A tyrosine sat on a helix at the site studied here, followed along that helix by a row of arginines. It belonged to the target, a GIY-YIG nuclease family protein from Gammaproteobacteria (possibly a single domain of it), and the binder was a 123-residue nanobody. Nothing was tested at the bench: all structures and effects on binding were computed.

Target sequence: MPYFVYQITEPRQLELLQQFDSYKQARELARGKRAELGVNSAIQVRMIFARNNAEAEKLLSTPREERYIDEG

Starting nanobody: QVQLQESGGGLVQAGGSLRVSCAASGRSLDYYVMAWFRQAPGKEREFLAAMARDEILEYGDSVRGRFTISRDYAKNSVDLQLDGLRPEDTAVYYCAAVLIWSSTFTTSEFDYWGQGTQVTVSS

Computed backbone of the complex, before any changes:
């Protein structure tokens, strides 16, 4: 199950930067992007573990209390 | 909704070993980032280890090299092998899970928690 790295801007726009099968590769991209943006940036970088990018974007758009993965 | 239950805690002598398990019911653990934490009396919960499916993500600095996280697919559980135990490892050990993970290992990152299992290490 891949790791998706998203850049998130206001108003809530999701940009997939890349997906990886490896946590370490995803972490390095996320760290590099955060360093490029700086500590005071309003742009967020999030790493999501999901089955595909449609699921990742649905979960990112869903309030924490309502999140659900269909296991079927 | 995933439901988590820890087991395998107990009393062990210093230098000994113990295996704690986190069994899940209701849902497969394949969709979750899973973590172990512990909380000693009067202290905050401390991160120990995390994994997703069969990939180990990270170990806490205080336990690196002594504790090993693993997945048991037959039991739908995530286990933590505790080796080289010391009295300061005495704590309640908690398992936790989250669907969307922000690459941090803080308690606020995780949505689902077990009730904990006590590990007591005697000198």
């Amino acid at each position: 199950m891949p790791y998706f790295v998203y850049q998130i801007t206001e108003p809530r726009q999701l940009e997939l930067l890349q997906q990886f099968d490896s946590y370490k590769q995803a972490r390095e991209l996320a760290r590099g992007k955060r360093a490029e943006l700086g500590v005071n940036s309003a742009i967020q970088v999030r790493m999501i573990f999901a089955r595909n990018n449609a699921e990742a974007e649905k979960l990112l758009s869903t309030p924490r209390e309502e999140r659900y993965i269909d296991e079927g | 909704q995933v439901q988590l239950q820890e087991s395998g805690g107990g009393l062990v002598q210093a230098g000994g070993s113990l295996r704690v398990s986190c069994a899940a019911s209701g849902r497969s653990l394949d969709y979750y980032v899973m973590a172990w934490f512990r909380q000693a009396p009067g202290k905050e919960r401390e991160f120990l280890a995390a994994m997703a499916r069969d990939e180990i993500l990270e170990y806490g600095d205080s336990v690196r090299g002594r504790f090993t996280i693993s997945r048991d697919y037959a039991k739908n559980s995530v286990d933590l092998q505790l080796d080289g135990l010391r009295p300061e490892d005495t704590a309640v050990y908690y398992c936790a899970a989250v669907l969307i993970w922000s690459s941090t290992f803080t308690t606020s990152e995780f949505d689902y928690w077990g009730q904990g299992t006590q590990v007591t290490v005697s000198s």

Numbering ran sequentially along each chain, without an antibody scheme. Residues below are the binder's unless labelled as the target's. The starting design, which could not be placed reliably on the target, served as the initial running best.

Mutant 1 carried Y31N in CDR1, A52V in CDR2 and W101F in CDR3, positions with no established contacts. Swapping these in left an equally good predicted binder, and they were dropped. The placement remained uncertain, so no contacts could be compared.

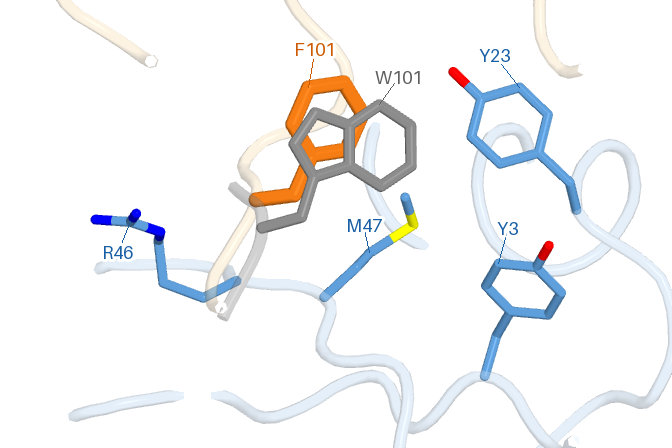
W101F near target Y3, Y23, R46 and M47, with the old side chain gray, the new one orange and target residues blue. In every panel, a dashed line is a polar contact in that particular model; the discussion ignores those that don't recur across predictions.

Mutant 2 combined I100V and S103G in CDR3, again with no known contacts to lose. The model suggested that the pair enhanced recognition, and this became the running best. V100 settled against target I48, L59 and R67, while G103 grazed target Y23, R34 and M47. Trimming one or both side chains may have let the loop fit.

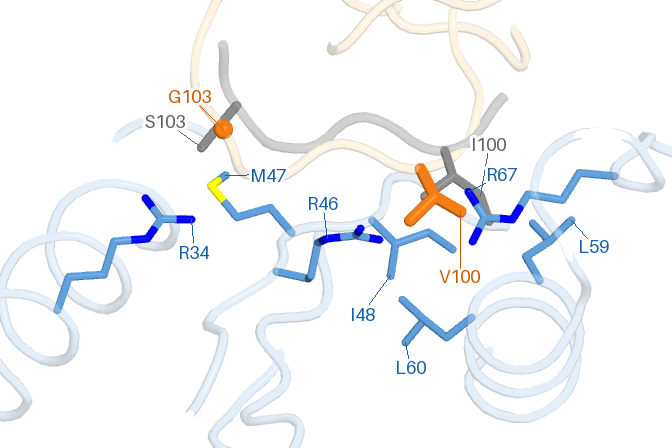
I100V and S103G among target R34, M47, I48, L59 and R67.

Mutant 3 carried D30T, R53I and F110Y. D30 had brushed target M1 and F49, R53 had rested against both, and F110 had skimmed target R64. This variant seemed, in the prediction, to bind less strongly than the running best. It had no dependable placement, and no single substitution could be blamed.

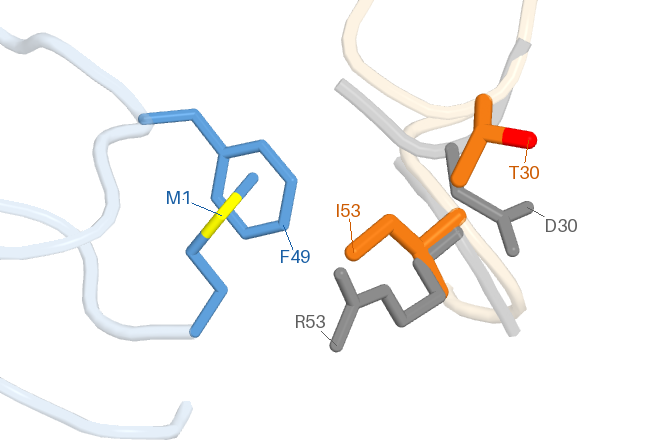
R53I and D30T beside target M1 and F49.

Mutant 4 paired V33I, at a residue just reaching target F49, with R53H, at the arginine lying on target M1 and F49. With both introduced, predicted binding stayed about the same, and neither was kept. I33 and H53 both met target F49, and V100 gained target R46, perhaps offsetting the lost M1 contact.

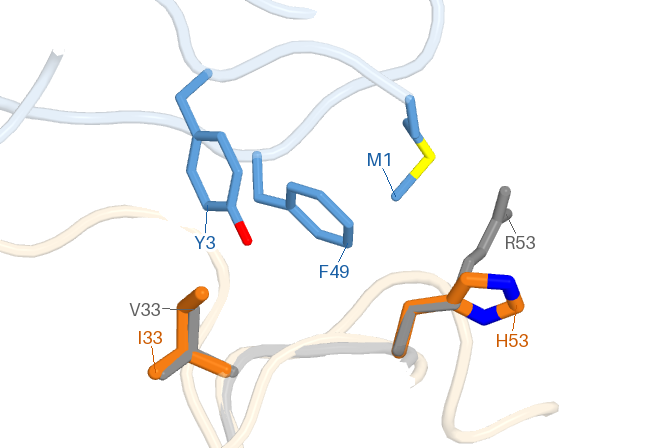
R53H and V33I near target M1, Y3 and F49.

Mutant 5 carried A52Y and E58S. A52 had nestled against target Y3 and F49; E58 had leaned on and hydrogen-bonded to target Y23 and formed salt bridges with target R27 and R31. The swap left a weaker predicted binder, with no settled position. Crowding by the new ring or loss of the acid facing the arginines could explain it.

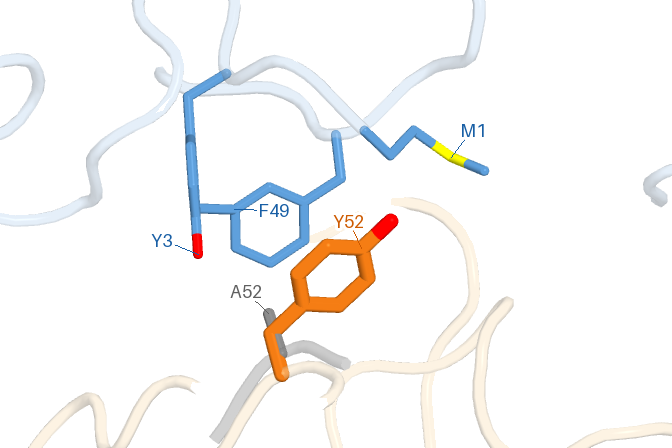
A52Y beside target Y3 and F49.

Mutant 6 joined A52Y to L99Y and W101L. Besides the contacts of A52, these involved L99 on target R67, Y68 and I69, and W101 on target Y3, Y23, M47 and I48, with a backbone-to-backbone hydrogen bond to M47. The model suggested that the set hindered recognition. Its placement became unreliable, possibly because leucine could not cover the tryptophan's broad footprint.

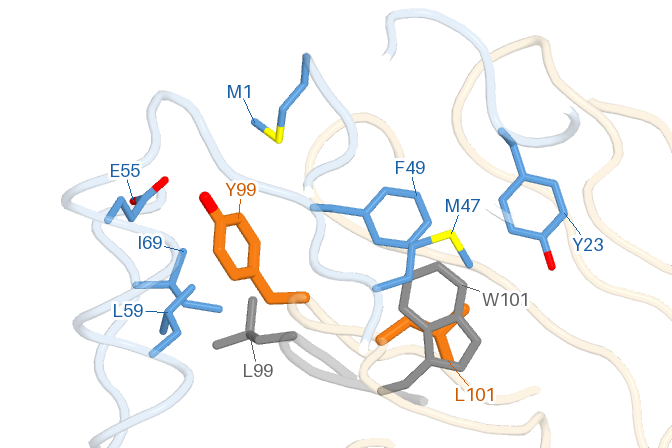
L99Y and W101L among target Y23, M47, F49, L59 and I69.

Mutant 7 carried S102T and D111Y. S102 had made a backbone hydrogen bond with target R34, and D111 a salt bridge with target R64. Computed binding seemed about as strong as that of the running best, which was retained. T102 kept the bond and added target R46, while Y111 lay on target R64 and E65. The extra packing may have compensated for the missing salt bridge.

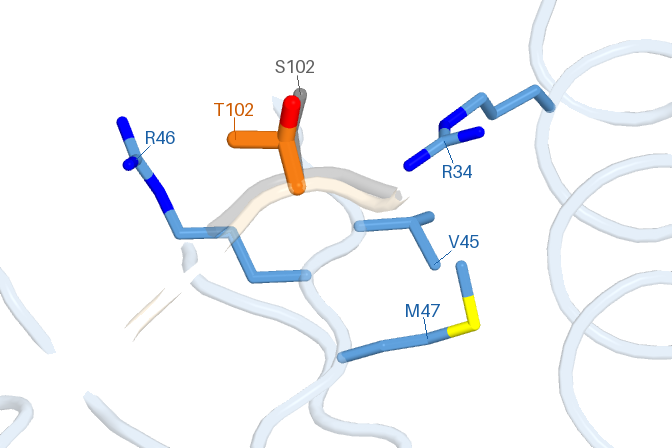
S102T near target R34 and R46.

Mutant 8 combined S28N and E55K. S28 had only brushed target E71, whereas E55 had pressed against target Y3 and Y23, hydrogen-bonding to the former and to the backbone of the latter. Once these were introduced, predicted binding weakened and the model could not place the nanobody. Lysine cannot accept hydrogen bonds as glutamate does, a plausible cause.

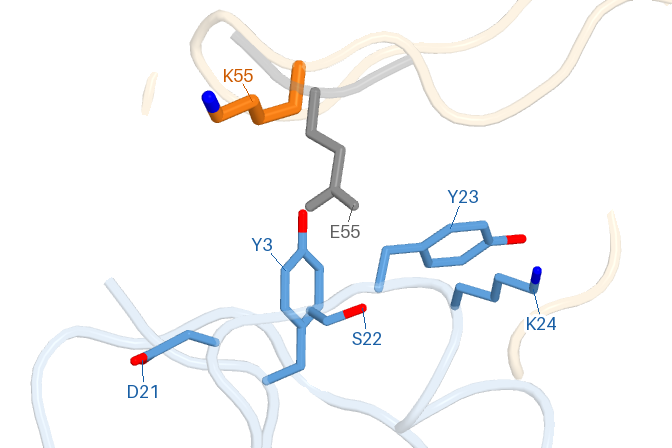
E55K beside target Y3 and Y23.

Mutant 9 carried E58G, at the acid engaging target Y23, R27 and R31, and F110Y, at the fringe of target R64. Swapping them in gave a weaker predicted binder without a clear docking position. Both replacements of E58 had now accompanied losses, suggesting that its charge mattered, though neither was tested alone.

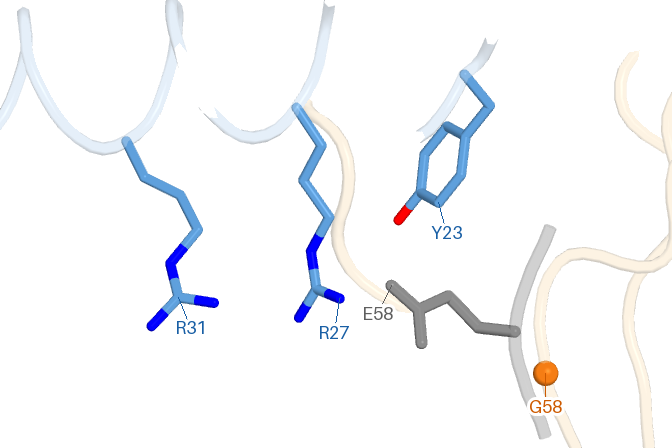
E58G facing target Y23, R27 and R31.

Mutant 10 brought together Y31F, E55K and L99I. Y31 had lain across target M1, R51, I69 and E71, E55 against target Y3 and Y23, and L99 along target R67 to I69. The model suggested poorer recognition. No trustworthy complex emerged, and the charge reversal shared with mutant 8 was the likeliest suspect.

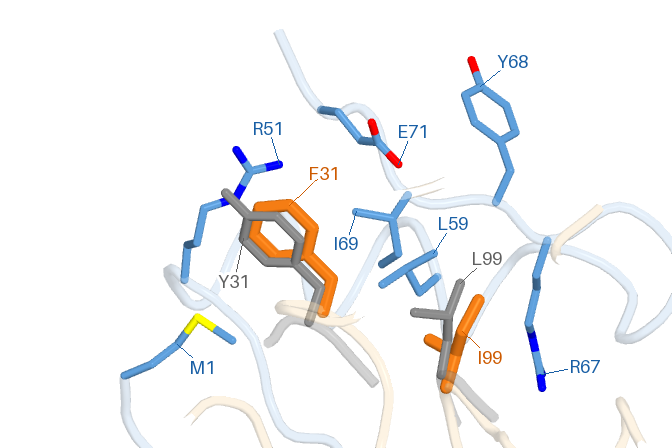
L99I and Y31F near target M1, R51, R67, Y68, I69 and E71.

Mutant 11 paired S28N, at the light contact with target E71, and A52F, against target Y3 and F49. The variant appeared in the calculation to bind less strongly than the running best. Its position was again uncertain; like tyrosine, phenylalanine may have been too bulky and rigid beside the target's rings.

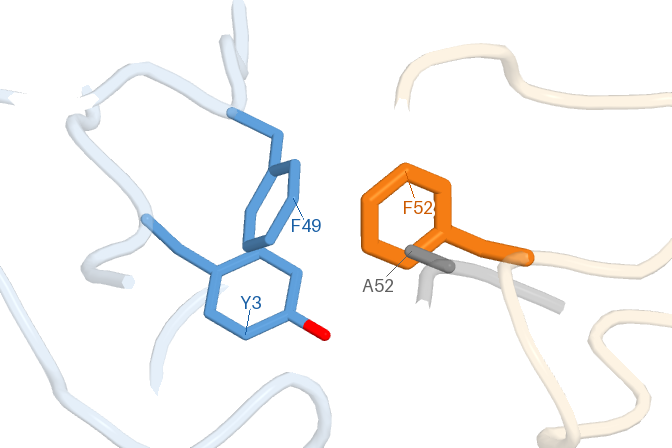
A52F next to target Y3 and F49.

Mutant 12 carried D30E, at the margin of target M1 and F49, and S102R, at the backbone bond with target R34. When they were introduced, modelled binding weakened and a definite placement was lost. An arginine so near target R34 and R46 might have been repelled.

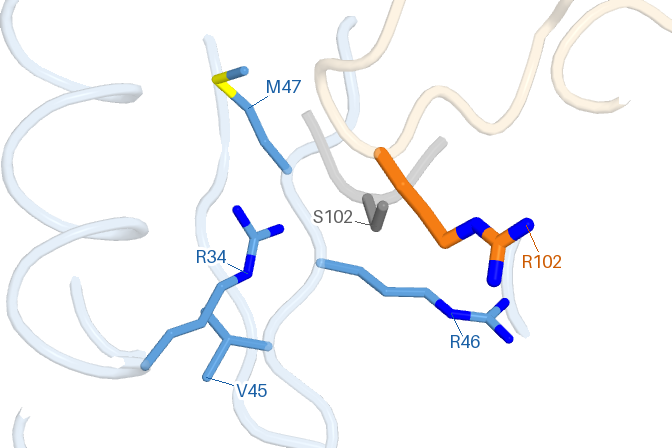
S102R near target R34, V45 and R46.

Mutant 13 combined R53G, V100I and S102L. R53 had touched target M1 and F49, V100 target I48, L59 and R67, and S102 target R34. These swaps left a weaker predicted binder that could not be positioned with confidence. Isoleucine at 100 had also been present in the unplaced starting design, hinting at limited room there.

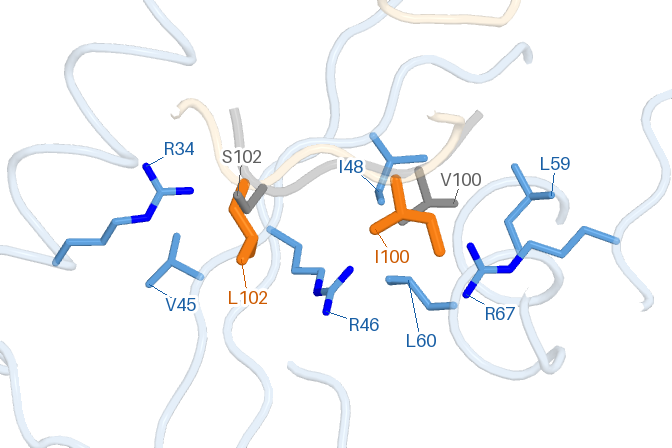
V100I and S102L among target R34, R46, I48, L59 and R67.

Mutant 14 carried A52L, against target Y3 and F49, and T104E, at a CDR3 residue with no lasting contact. The model suggested enhanced recognition, making this the new running best. L52 kept both aromatic neighbours, and E104 formed salt bridges with target R31 and R34. Elsewhere, R27 reached target Y68, V100 reached target R46, and the G103 backbone bonded to target Y23, while R53 left target F49 and E55 left target Y23. Charge pairing and a flexible hydrophobic filler could each have helped.

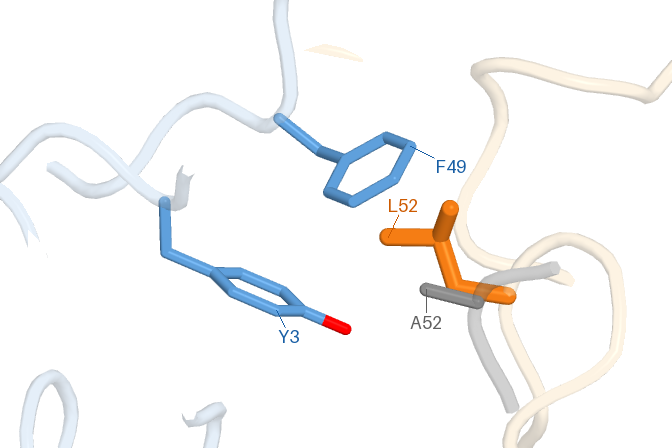
A52L beside target Y3 and F49.

Mutant 15 paired S28R with W101V. S28 now hydrogen-bonded to target E71, and W101 covered target Y3, Y23 and M47. Predicted binding seemed weaker than for the running best. R28 still engaged target E71, and V101 kept its packing and backbone bond with target M47 but reached neither tyrosine. R53 regained target F49, and G103 lost its bond to target Y23. The missing aromatic packing probably accounted for the decline.

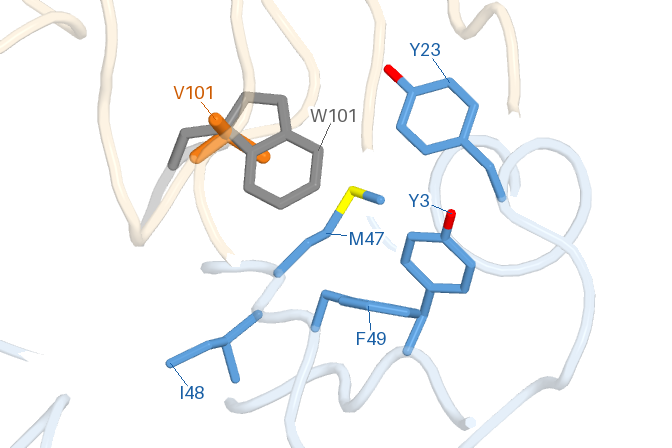
W101V among target Y3, Y23 and M47.

Mutant 16 carried L52Y, G103I and D111E, at residues that had engaged target Y3 and F49, target Y23, and target R64, respectively. With these introduced, predicted binding weakened sharply and no reliable arrangement was found. An aromatic ring at 52 was again suspect, and isoleucine at 103 may have collided with the target helix.

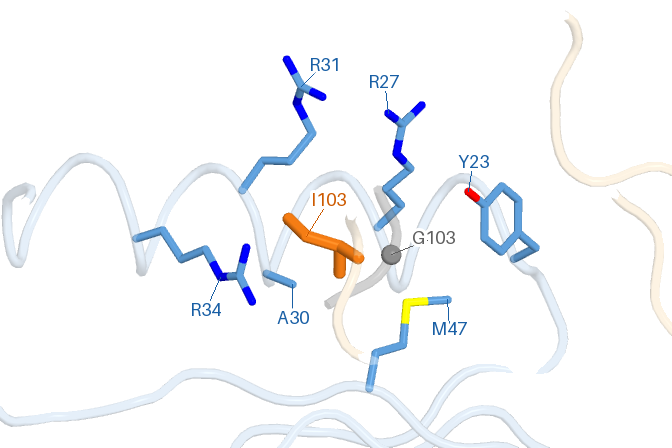
G103I against target Y23, R27, A30, R31 and R34.

Mutant 17 combined Y32F, at a faint contact with target R67 and Y68, and E104K, at the salt bridges with target R31 and R34. The swap left a far weaker predicted binder. F32 held no steady contact, and K104 put a positive charge near target R34. Y31 gained a hydrogen bond to target R51, while G103 lost its bond to target Y23. Turning attraction into repulsion most likely drove the drop.

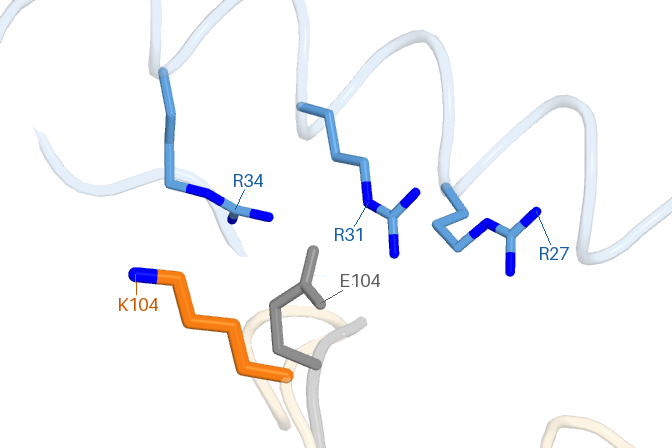
E104K facing target R27, R31 and R34.

Mutant 18 carried S28T, Y31R and S102P. S28 had bonded to target E71, Y31 had spread over target M1, F49, R51, I69 and E71, and S102 had made its backbone bond with target R34. The model suggested greatly enhanced recognition, and this became the running best. T28 made no lasting contact, and P102 rested on target R34. R31 lay on target M1 and I69 and formed a salt bridge with target E55, despite the nearby positive charge of target R51.

Around them, Y32 bonded to the backbone of target I69, R53 returned to target F49, and E58 paired with target R31. R27 left target Y68, G103 left target Y23, and E104 lost its bridge to target R34. The arginine's salt bridge or a proline-stiffened CDR3 might explain the gain, but their shares could not be separated.

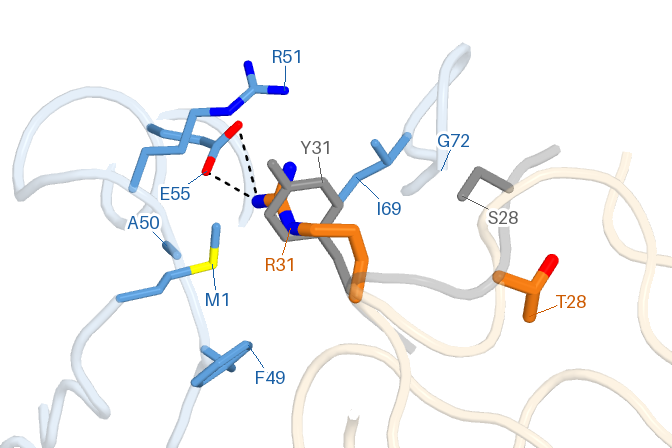
Y31R and S28T near target M1, R51, E55 and I69.

Mutant 19 paired R31K with L57Y. R31 had engaged target M1, I69 and E55, and L57 had leaned on target Y23. This variant seemed, by computation, to bind far less strongly than the running best, and its placement was unresolved. Lysine may have lacked arginine's reach and flat end group, or the new tyrosine may have crowded target Y23.

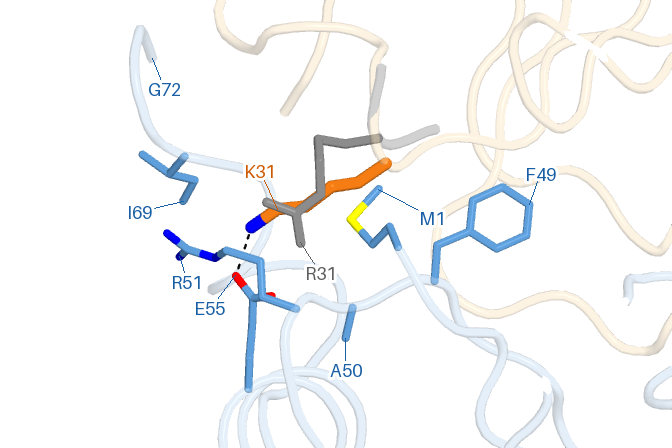
R31K near target M1, R51, E55 and I69.

Mutant 18 was the best design overall, carrying S28T, Y31R, A52L, I100V, S102P, S103G and T104E. It was predicted to bind far better than the start, through a confidently modelled interface.

Final nanobody: QVQLQESGGGLVQAGGSLRVSCAASGRTLDRYVMAWFRQAPGKEREFLAAMLRDEILEYGDSVRGRFTISRDYAKNSVDLQLDGLRPEDTAVYYCAAVLVWPGEFTTSEFDYWGQGTQVTVSS

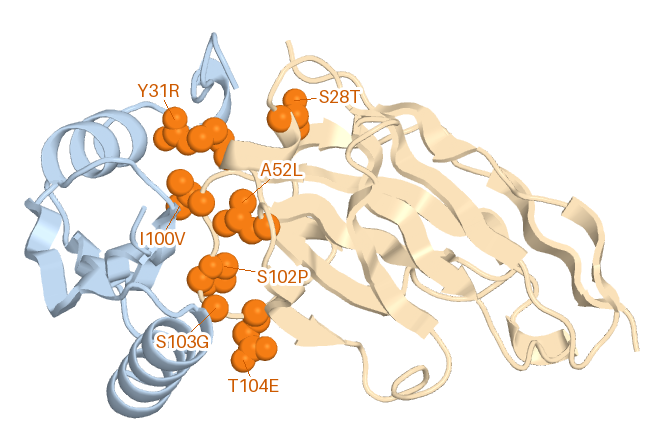
The final complex, with the target pale blue, the binder pale orange and side chains that differ from the start as orange spheres.

The predictions favored a hydrophobic centre bordered by matched charges, although most positions were only changed in combination. The centre was a large aromatic, W101, spanning target Y3, Y23, M47 and I48 and pairing backbones with M47. Aliphatic residues surrounded it: V100 on target I48 and L60, L99 along target R67 to I69, L52 on target Y3 and F49, and L57 on target Y23. Compact residues, proline at 102 and glycine at 103, suited the approach to the target helix.

That helix favored acids, with E58 facing target R27 and R31 and E104 facing target R31. E55 hydrogen-bonded to target Y3, and arginine at 31 paired with target E55. D111 bridged to target R64 but appeared replaceable. The predictions argued against aromatic rings at 52, shrinking W101, long or bulky side chains at 102 and 103, removing the acid at 58, and lysine at 55 or 104.